User: How can a small protein grip the edge of a β-sheet, where backbone groups need hydrogen-bond partners and nearby side chains range from oily to charged? The target is the cell shape determination protein CcmA from unclassified Bdellovibrionales, possibly just one domain, and the binder has 71 residues.

Target: MTDYFTLKEECHSIFGQGSKLKGDFFLTGPTHISSIVEGNLTIEDDADICIESVGQFIGTIKCHNIKIYGKFQGTIKASGKVTAYPTATLSGTLFAKDFTFHPGSTINVDGQTYNE

Starting binder: SSTLEVTLEGPGISVTFRMDAKQPVVPFRMQDTGSPESAPLLELANRRLREMQRLLARIMKELKKKKKKNQ

Here is the predicted structure of the unmutated complex.
Amino acid sequence: MTDYFTLKEECHSIFGQGSKLKGDFFLTGPTHISSIVEGNLTIEDDADICIESVGQFIGTIKCHNIKIYGKFQGTIKASGKVTAYPTATLSGTLFAKDFTFHPGSTINVDGQTYNE
Amino acid sequence: SSTLEVTLEGPGISVTFRMDAKQPVVPFRMQDTGSPESAPLLELANRRLREMQRLLARIMKELKKKKKKNQ
């Protein structure tokens, strides 16, 4: 018989619409931002973070993969991939191994693709 | 320490890649208004970034192999 004490709560952090939040956030598991969030956000595992089309983040995100449908301003430090979708507005500084900017997105970034 | 810059420009989009022989990174600057006219060049820029990242990964892998053998 196998017991599992893994992600008992697959961490699905949702920052709901109509909220404005500011602070330092340390999260695990899939994260969705549907509100205005400002500050420093760290995803401590390899779960995806998504800024939904109505969401906005201002500040610094440290993560693995990030998908952006909404608005981002600041710095992204991704250990994996940054993807900007057609609805996205993206400005600031981006670090990632891989980037995809889909047509339609509004982009004003300095970026750096790297490999360890 | 020379830096080489390559710029791709088109309607609604400008992408500049900087290459520095001393660092295993590819800095770039991208501005895109999101208009339909920028799509072909944006797709080209996406391909170039992926190609450069893949080349960088191969170079770093070969440098790690060389380091191991010299120890």

Advisor: The starting design lays its third strand along that edge, with a helix alongside. All structures and binding effects here are inferred by computation, not observed. Each candidate is compared with the reference, the best design so far. Residues mentioned with numbers up to 71 are the binder's, and higher numbers are the target's.

User: What does p.Arg29His + p.Thr33Phe + p.Leu56Gln do? Arg29 hydrogen-bonds to Asn108 and Val109 and forms a salt bridge with Asp110. Thr33 grazes Ser105 and Thr106, and Leu56 grazes Asn115.

Advisor: The calculation strongly disfavors it, and no reliable pose emerges. Histidine lacks arginine's reach and dependable charge, which may matter, but the three edits cannot be separated.

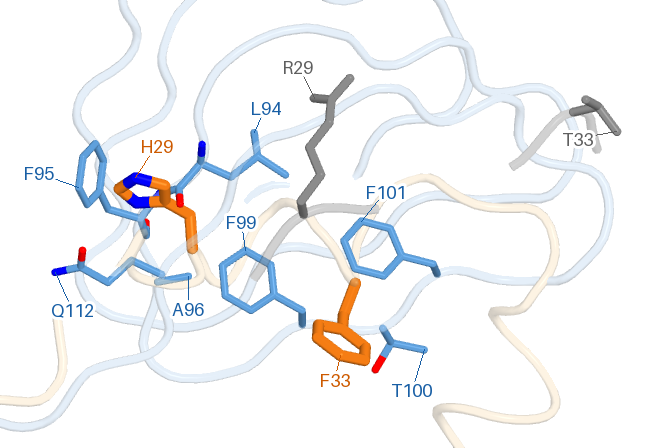
Binder edits p.Arg29His + p.Thr33Phe, overlaid on the earlier pose with target Phe99, Thr100 and Phe101 among those drawn; old side chains are gray, new ones orange and target residues blue. Here and below, any dashes link polar atoms that lie close in one sampled model; the text goes by what most predictions agree on, which may be fewer bonds.

User: And p.Leu42His? This helix leucine rests against Phe101 and Pro103.

Advisor: It is strongly disfavored, leaving the binder's placement uncertain. A polar ring probably suits this hydrophobic patch poorly.

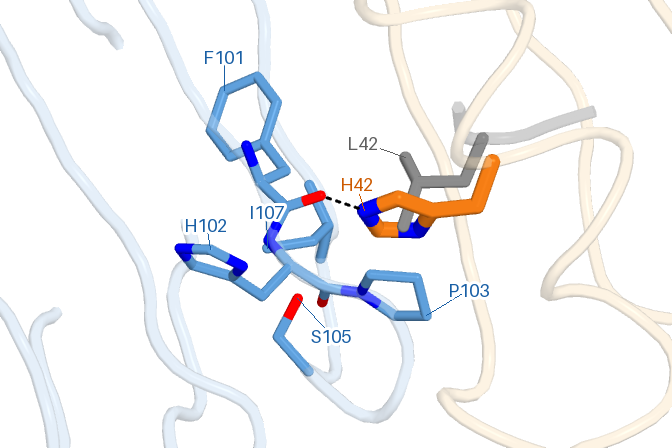
Edit p.Leu42His beside target Phe101, His102 and Pro103.

User: Its neighbor Glu43 also leans on Pro103. What about p.Glu43Gly?

Advisor: That is disfavored. Glycine keeps no steady target contact, and its flexibility may also loosen the helix.

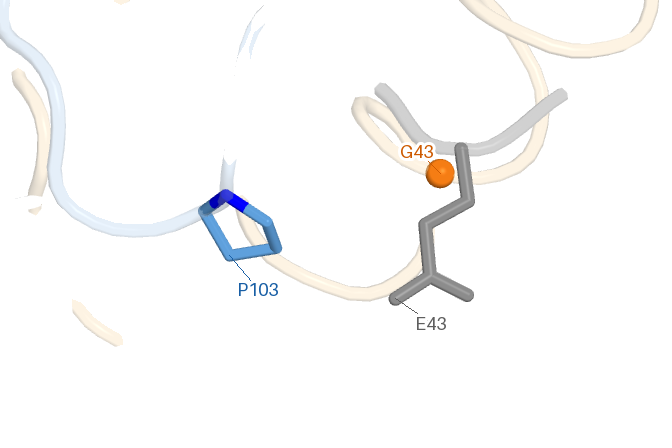
Edit p.Glu43Gly beside target Pro103.

User: How does p.Phe28Met + p.Leu49Ile + p.Leu56Phe fare? Phe28 contacts Phe99, Phe101 and Gln112 and pairs with Gly111's backbone. Leu49 brushes both phenylalanines and Thr113, while Leu56 brushes Asn115.

Advisor: It is heavily disfavored, with no dependable complex predicted. All three replacements are hydrophobic, so shape may matter, perhaps that of Phe28's flat ring.

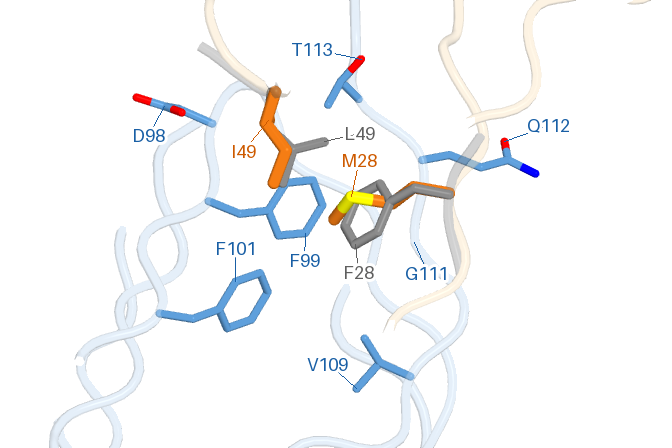
Edits p.Phe28Met + p.Leu49Ile near target Phe99, Phe101 and Gly111.

User: Consider p.Phe28Gln + p.Leu42Thr + p.Gln53Glu. The first two original residues share Phe101, and Gln53 lies against Thr113.

Advisor: The calculation strongly disfavors this and settles on no pose. Making two hydrophobic contacts polar is a plausible cause, though the added negative charge could contribute.

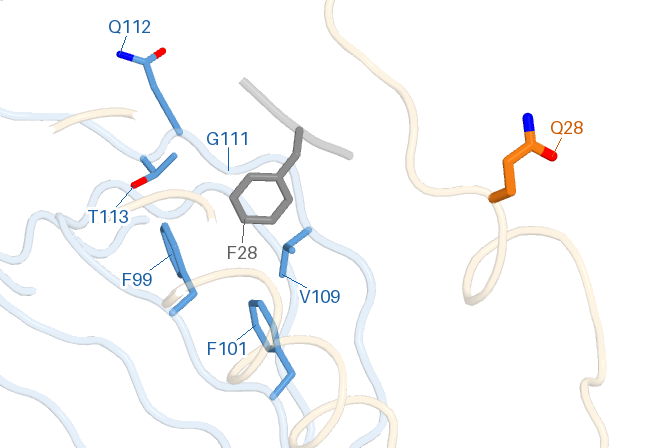
Edit p.Phe28Gln, overlaid on the earlier pose near target Phe99, Phe101 and Val109.

User: What about p.Pro27Ala? This strand proline only skims Gly111 and Gln112.

Advisor: It is favored and becomes the reference. Alanine touches the same residues just as lightly, while Val25 loses its packing on Tyr114 and Arg29 its packing on Asp110. Contacts don't explain the gain; removing proline, which lacks a backbone NH, probably allows a more regular strand.

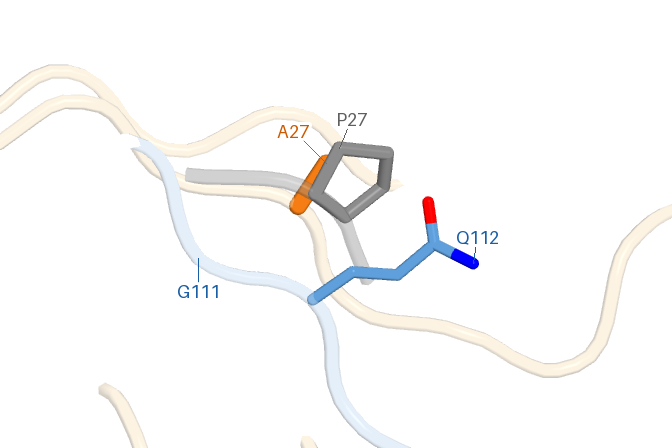
Edit p.Pro27Ala beside target Gly111 and Gln112.

User: And p.Gly34Gln + p.Leu49Met + p.Ala57Phe? Loop residue Gly34 lightly meets Gly104 through Thr106, Leu49 now rests on Phe99, and Ala57 has no steady partner.

Advisor: This is strongly disfavored, without a trustworthy pose. The loop may need glycine's flexibility, or either helix edit may fit badly.

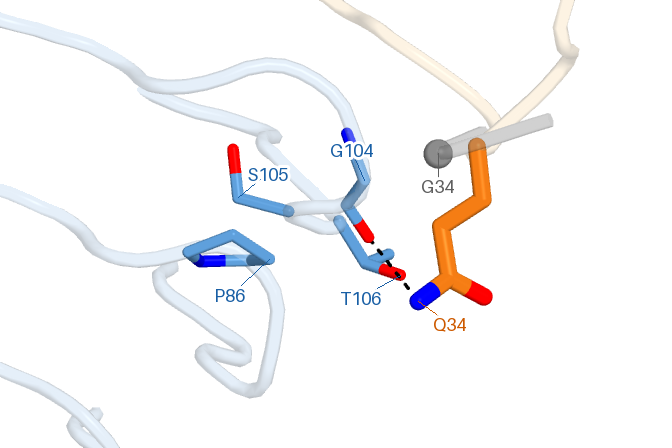
Edit p.Gly34Gln near target Gly104, Ser105 and Thr106.

User: What happens with p.Ala27Ile + p.Asp32Asn + p.Glu43Leu? Ala27 skims Gly111 and Gln112, Asp32 pairs with and lies against Ile107, and Glu43 touches Pro103.

Advisor: The calculation favors it, so all three edits carry forward. Ile27 packs against Gln112, Leu43 covers Pro103, and Asn32 keeps Ile107 while adding a hydrogen bond to Ser105's backbone. Gly34 also pairs with Ser105, Val25 gains Thr113 and Arg50 forms a salt bridge with Asp98, although Leu42 leaves Pro103. Longer pairing and an oilier partner for proline may both help, but neither is isolated.

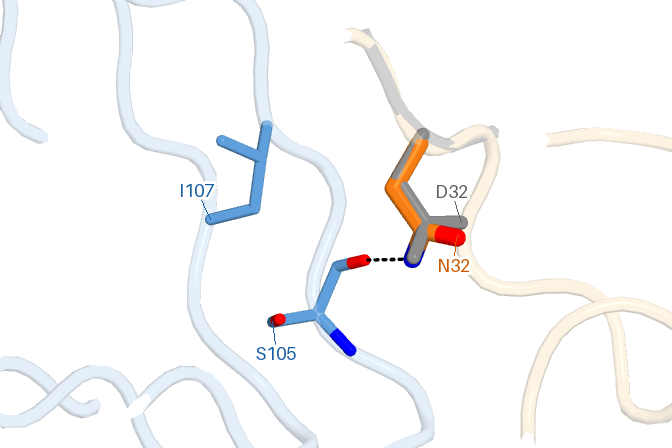
Edit p.Asp32Asn beside target Ser105 and Ile107.

User: How about p.Val25Tyr + p.Val26His + p.Arg29Tyr? Val25 contacts Gln112 and Thr113, Val26's backbone bonds to Thr113, and Arg29 holds Asn108 and Asp110.

Advisor: It is disfavored. His26 preserves the backbone bonds, but Tyr25 keeps only Gln112 and Tyr29 merely rests against Asp110. The helix also loses contacts with Lys97, Asp98 and Phe99. Giving up arginine's polar bonds is one likely cost.

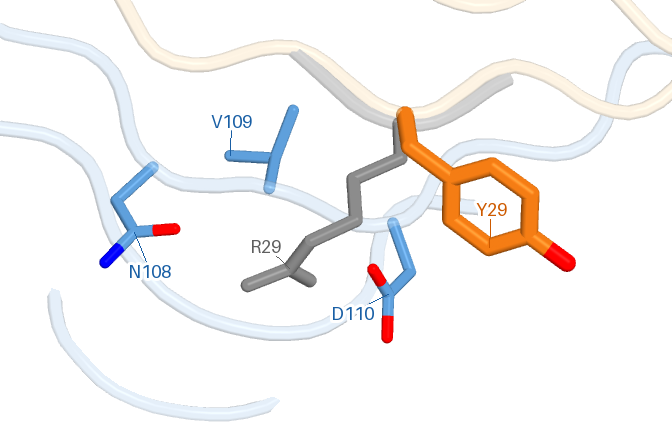
Edit p.Arg29Tyr beside target Asn108, Val109 and Asp110.

User: And p.Gln23Lys + p.Pro24Gly + p.Gln53Lys? Gln23 has no steady contact, Pro24 grazes Asn115, and Gln53 touches Thr113 and bonds to Lys97's backbone.

Advisor: This is favored and becomes the reference. Lys23 brushes Asn115, Gly24 pairs with Glu116's backbone, and Val25 regains Tyr114. Lys53 keeps glutamine's contacts and takes over the Asp98 salt bridge from Arg50. Extended pairing and matched charges could each contribute.

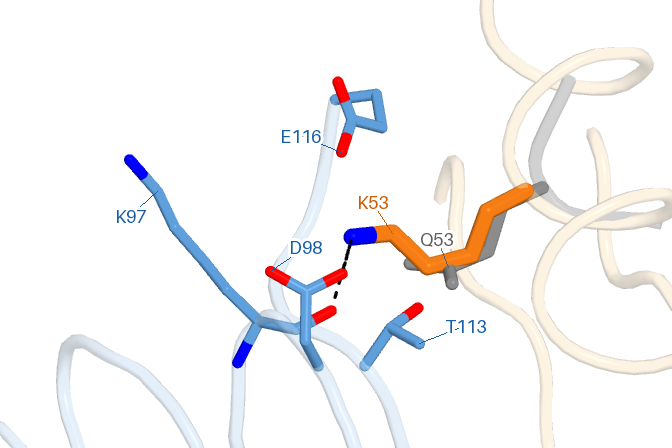
Edit p.Gln53Lys near target Lys97, Asp98 and Thr113.

User: What of p.Thr16Asp + p.Val25Thr + p.Thr33Asp? Thr16 has no steady partner, Val25 spans Gln112 through Tyr114, and Thr33's backbone bonds to Thr106.

Advisor: It is neither favored nor disfavored, so the reference stays. Asp16 remains uninvolved, Thr25 shifts to Asn115, and Asp33 only grazes Ser105 and Thr106. These peripheral positions seem to tolerate small polar residues.

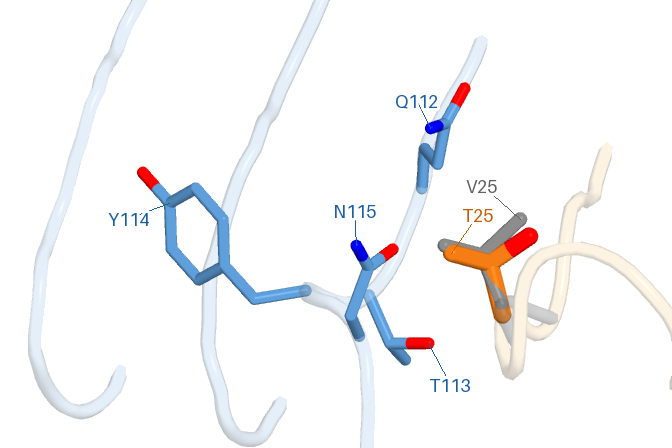
Edit p.Val25Thr near target Gln112 through Asn115.

User: Does p.Ile27Ala matter, given that isoleucine lies against Gln112?

Advisor: The calculation is indifferent, and Ile27 stays. Alanine still reaches Gln112, though Val25 loses Tyr114. Isoleucine's bulk therefore probably contributed little to the earlier gain.

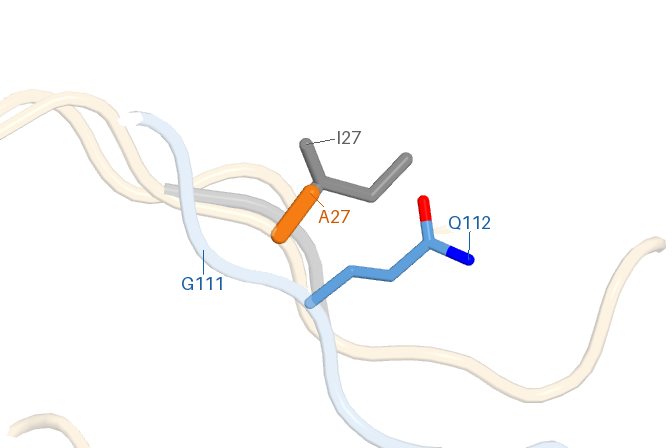
Edit p.Ile27Ala beside target Gly111 and Gln112.

User: And p.Lys22Ala, at a loop position without steady target contact?

Advisor: It is essentially neutral and is not kept. Alanine makes no steady contact either, consistent with a position outside the interface.

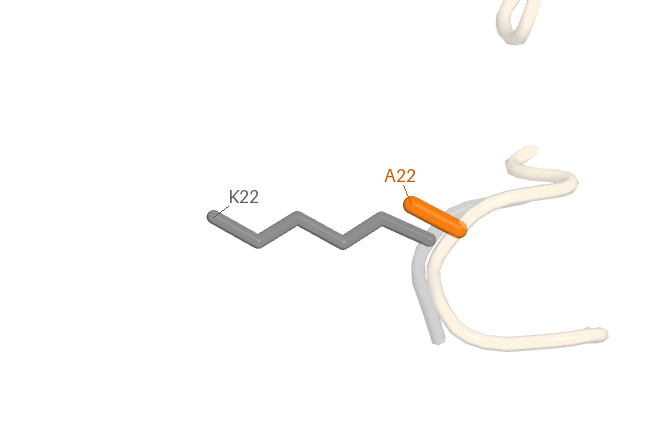
Edit p.Lys22Ala, with no target residue close enough to draw.

User: What about p.Val26Tyr + p.Arg29Gln + p.Asn32Ser? Val26 pairs with Thr113, Arg29 engages Asn108 through Asp110, and Asn32 bonds to Ser105 and Ile107.

Advisor: The calculation disfavors it. Tyr26 adds packing on Phe99 and Thr113, and Leu49 gains Phe101. However, Gln29 makes only a hydrogen bond to Asp110, Ser32 loses Ser105, Gly24 unpairs from Glu116, and Val25 loses Thr113 and Tyr114. The extra packing apparently cannot offset these losses.

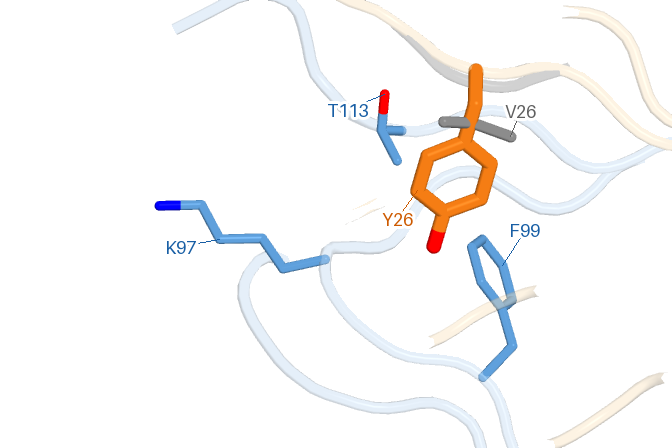
Edit p.Val26Tyr near target Lys97, Phe99 and Thr113.

User: Met30 lies against Phe101 and Ile107 and pairs with Val109. What does p.Met30Ser do?

Advisor: It is disfavored. Serine keeps the backbone pairing but reaches neither hydrophobic side chain, probably leaving a gap. The Gly24–Glu116 and Val25–Tyr114 contacts also disappear.

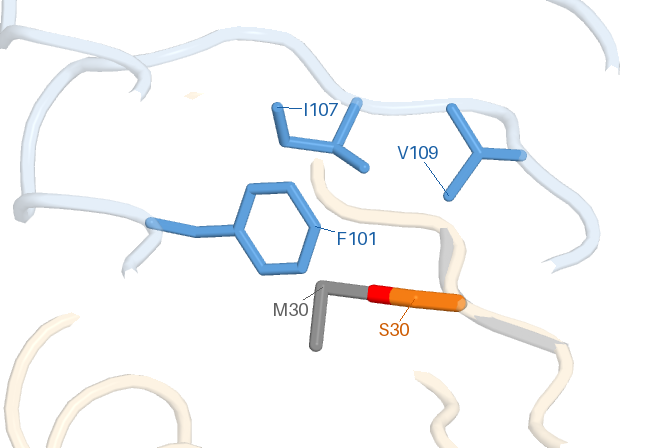
Edit p.Met30Ser near target Phe101, Ile107 and Val109.

User: And p.Ala39Tyr, where alanine sits against Pro103?

Advisor: The calculation shows no real preference, so Ala39 stays. Tyrosine touches Gly104 as well as Pro103, suggesting that there is room here but little reward for filling it.

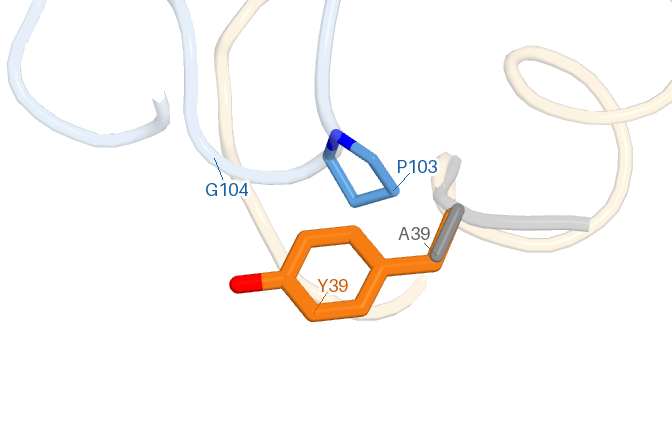
Edit p.Ala39Tyr beside target Pro103 and Gly104.

User: How does p.Val26Ala + p.Met30Glu + p.Lys64Arg compare? Val26 pairs with Thr113, Met30 covers Phe101 and Ile107, and Lys64 grazes Glu116.

Advisor: It is strongly disfavored. Ala26 and Glu30 retain the old contacts, while Arg64 has no steady partner. Leu42 regains Pro103, but the Gly24–Glu116 and Asn32–Ser105 bonds vanish. Placing a carboxylate among hydrophobic groups is a likely penalty, though that edit is not isolated.

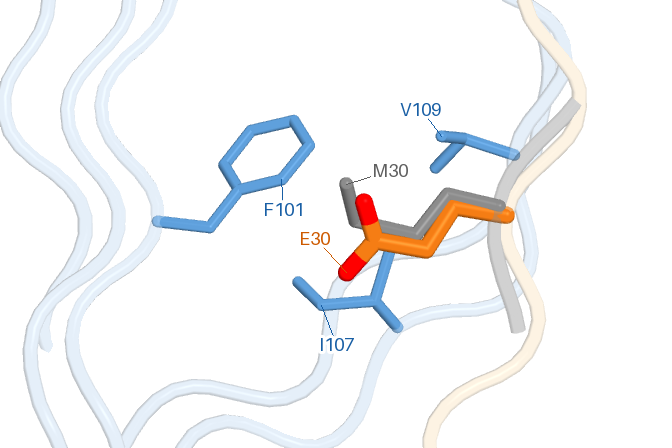
Edit p.Met30Glu near target Phe101, Ile107 and Val109.

User: And p.Val25Thr + p.Leu42Phe + p.Leu56Phe? Val25 spans Gln112 through Tyr114, Leu42 rests on Phe101, and Leu56 brushes Glu116.

Advisor: The calculation strongly disfavors it and yields no convincing pose. Thr25 was tolerated earlier, so suspicion falls on the two phenylalanines, either of which could crowd its surroundings.

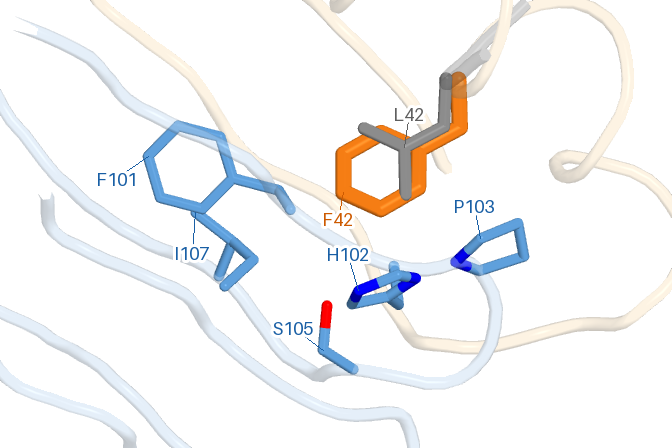
Edit p.Leu42Phe near target Phe101, Pro103 and Ile107.

User: Which design comes out best, and what does this target want?

Advisor: The best carries p.Gln23Lys + p.Pro24Gly + p.Pro27Ile + p.Asp32Asn + p.Glu43Leu + p.Gln53Lys. It is strongly favored over the start, with a confidently predicted interface.

Final binder: SSTLEVTLEGPGISVTFRMDAKKGVVIFRMQNTGSPESAPLLLLANRRLREMKRLLARIMKELKKKKKKNQ

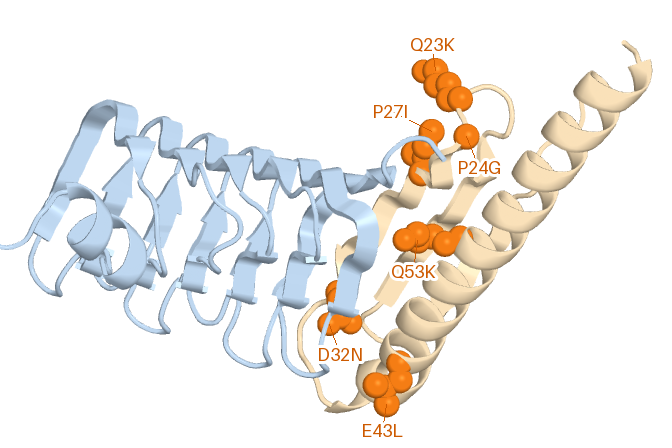
The whole final complex, with the target pale blue, the binder pale orange and side chains that differ from the start as orange spheres.

The predictions favor a long binder strand, free of proline at positions 24 and 27, pairing with the target's edge from Ser105 to Glu116. They favor hydrophobic cover for Phe99, Phe101 and Ile107: aromatic Phe28, long Met30 and medium-sized Leu42, with Leu49 alongside and Leu43 over Pro103. The preferred designs also offer Arg29 to Asp110, Lys53 to Asp98 and Asn32 to Ser105's backbone, although these were only changed in combinations.

The clearest things to avoid are histidine at 42, glycine at 43 and a small polar residue at 30. Grouped edits also caution against charge at 30, replacing Phe28 or Arg29, and extra bulk at 42 or 56. Positions 22 and 39 appear forgiving, and alanine suffices at 27.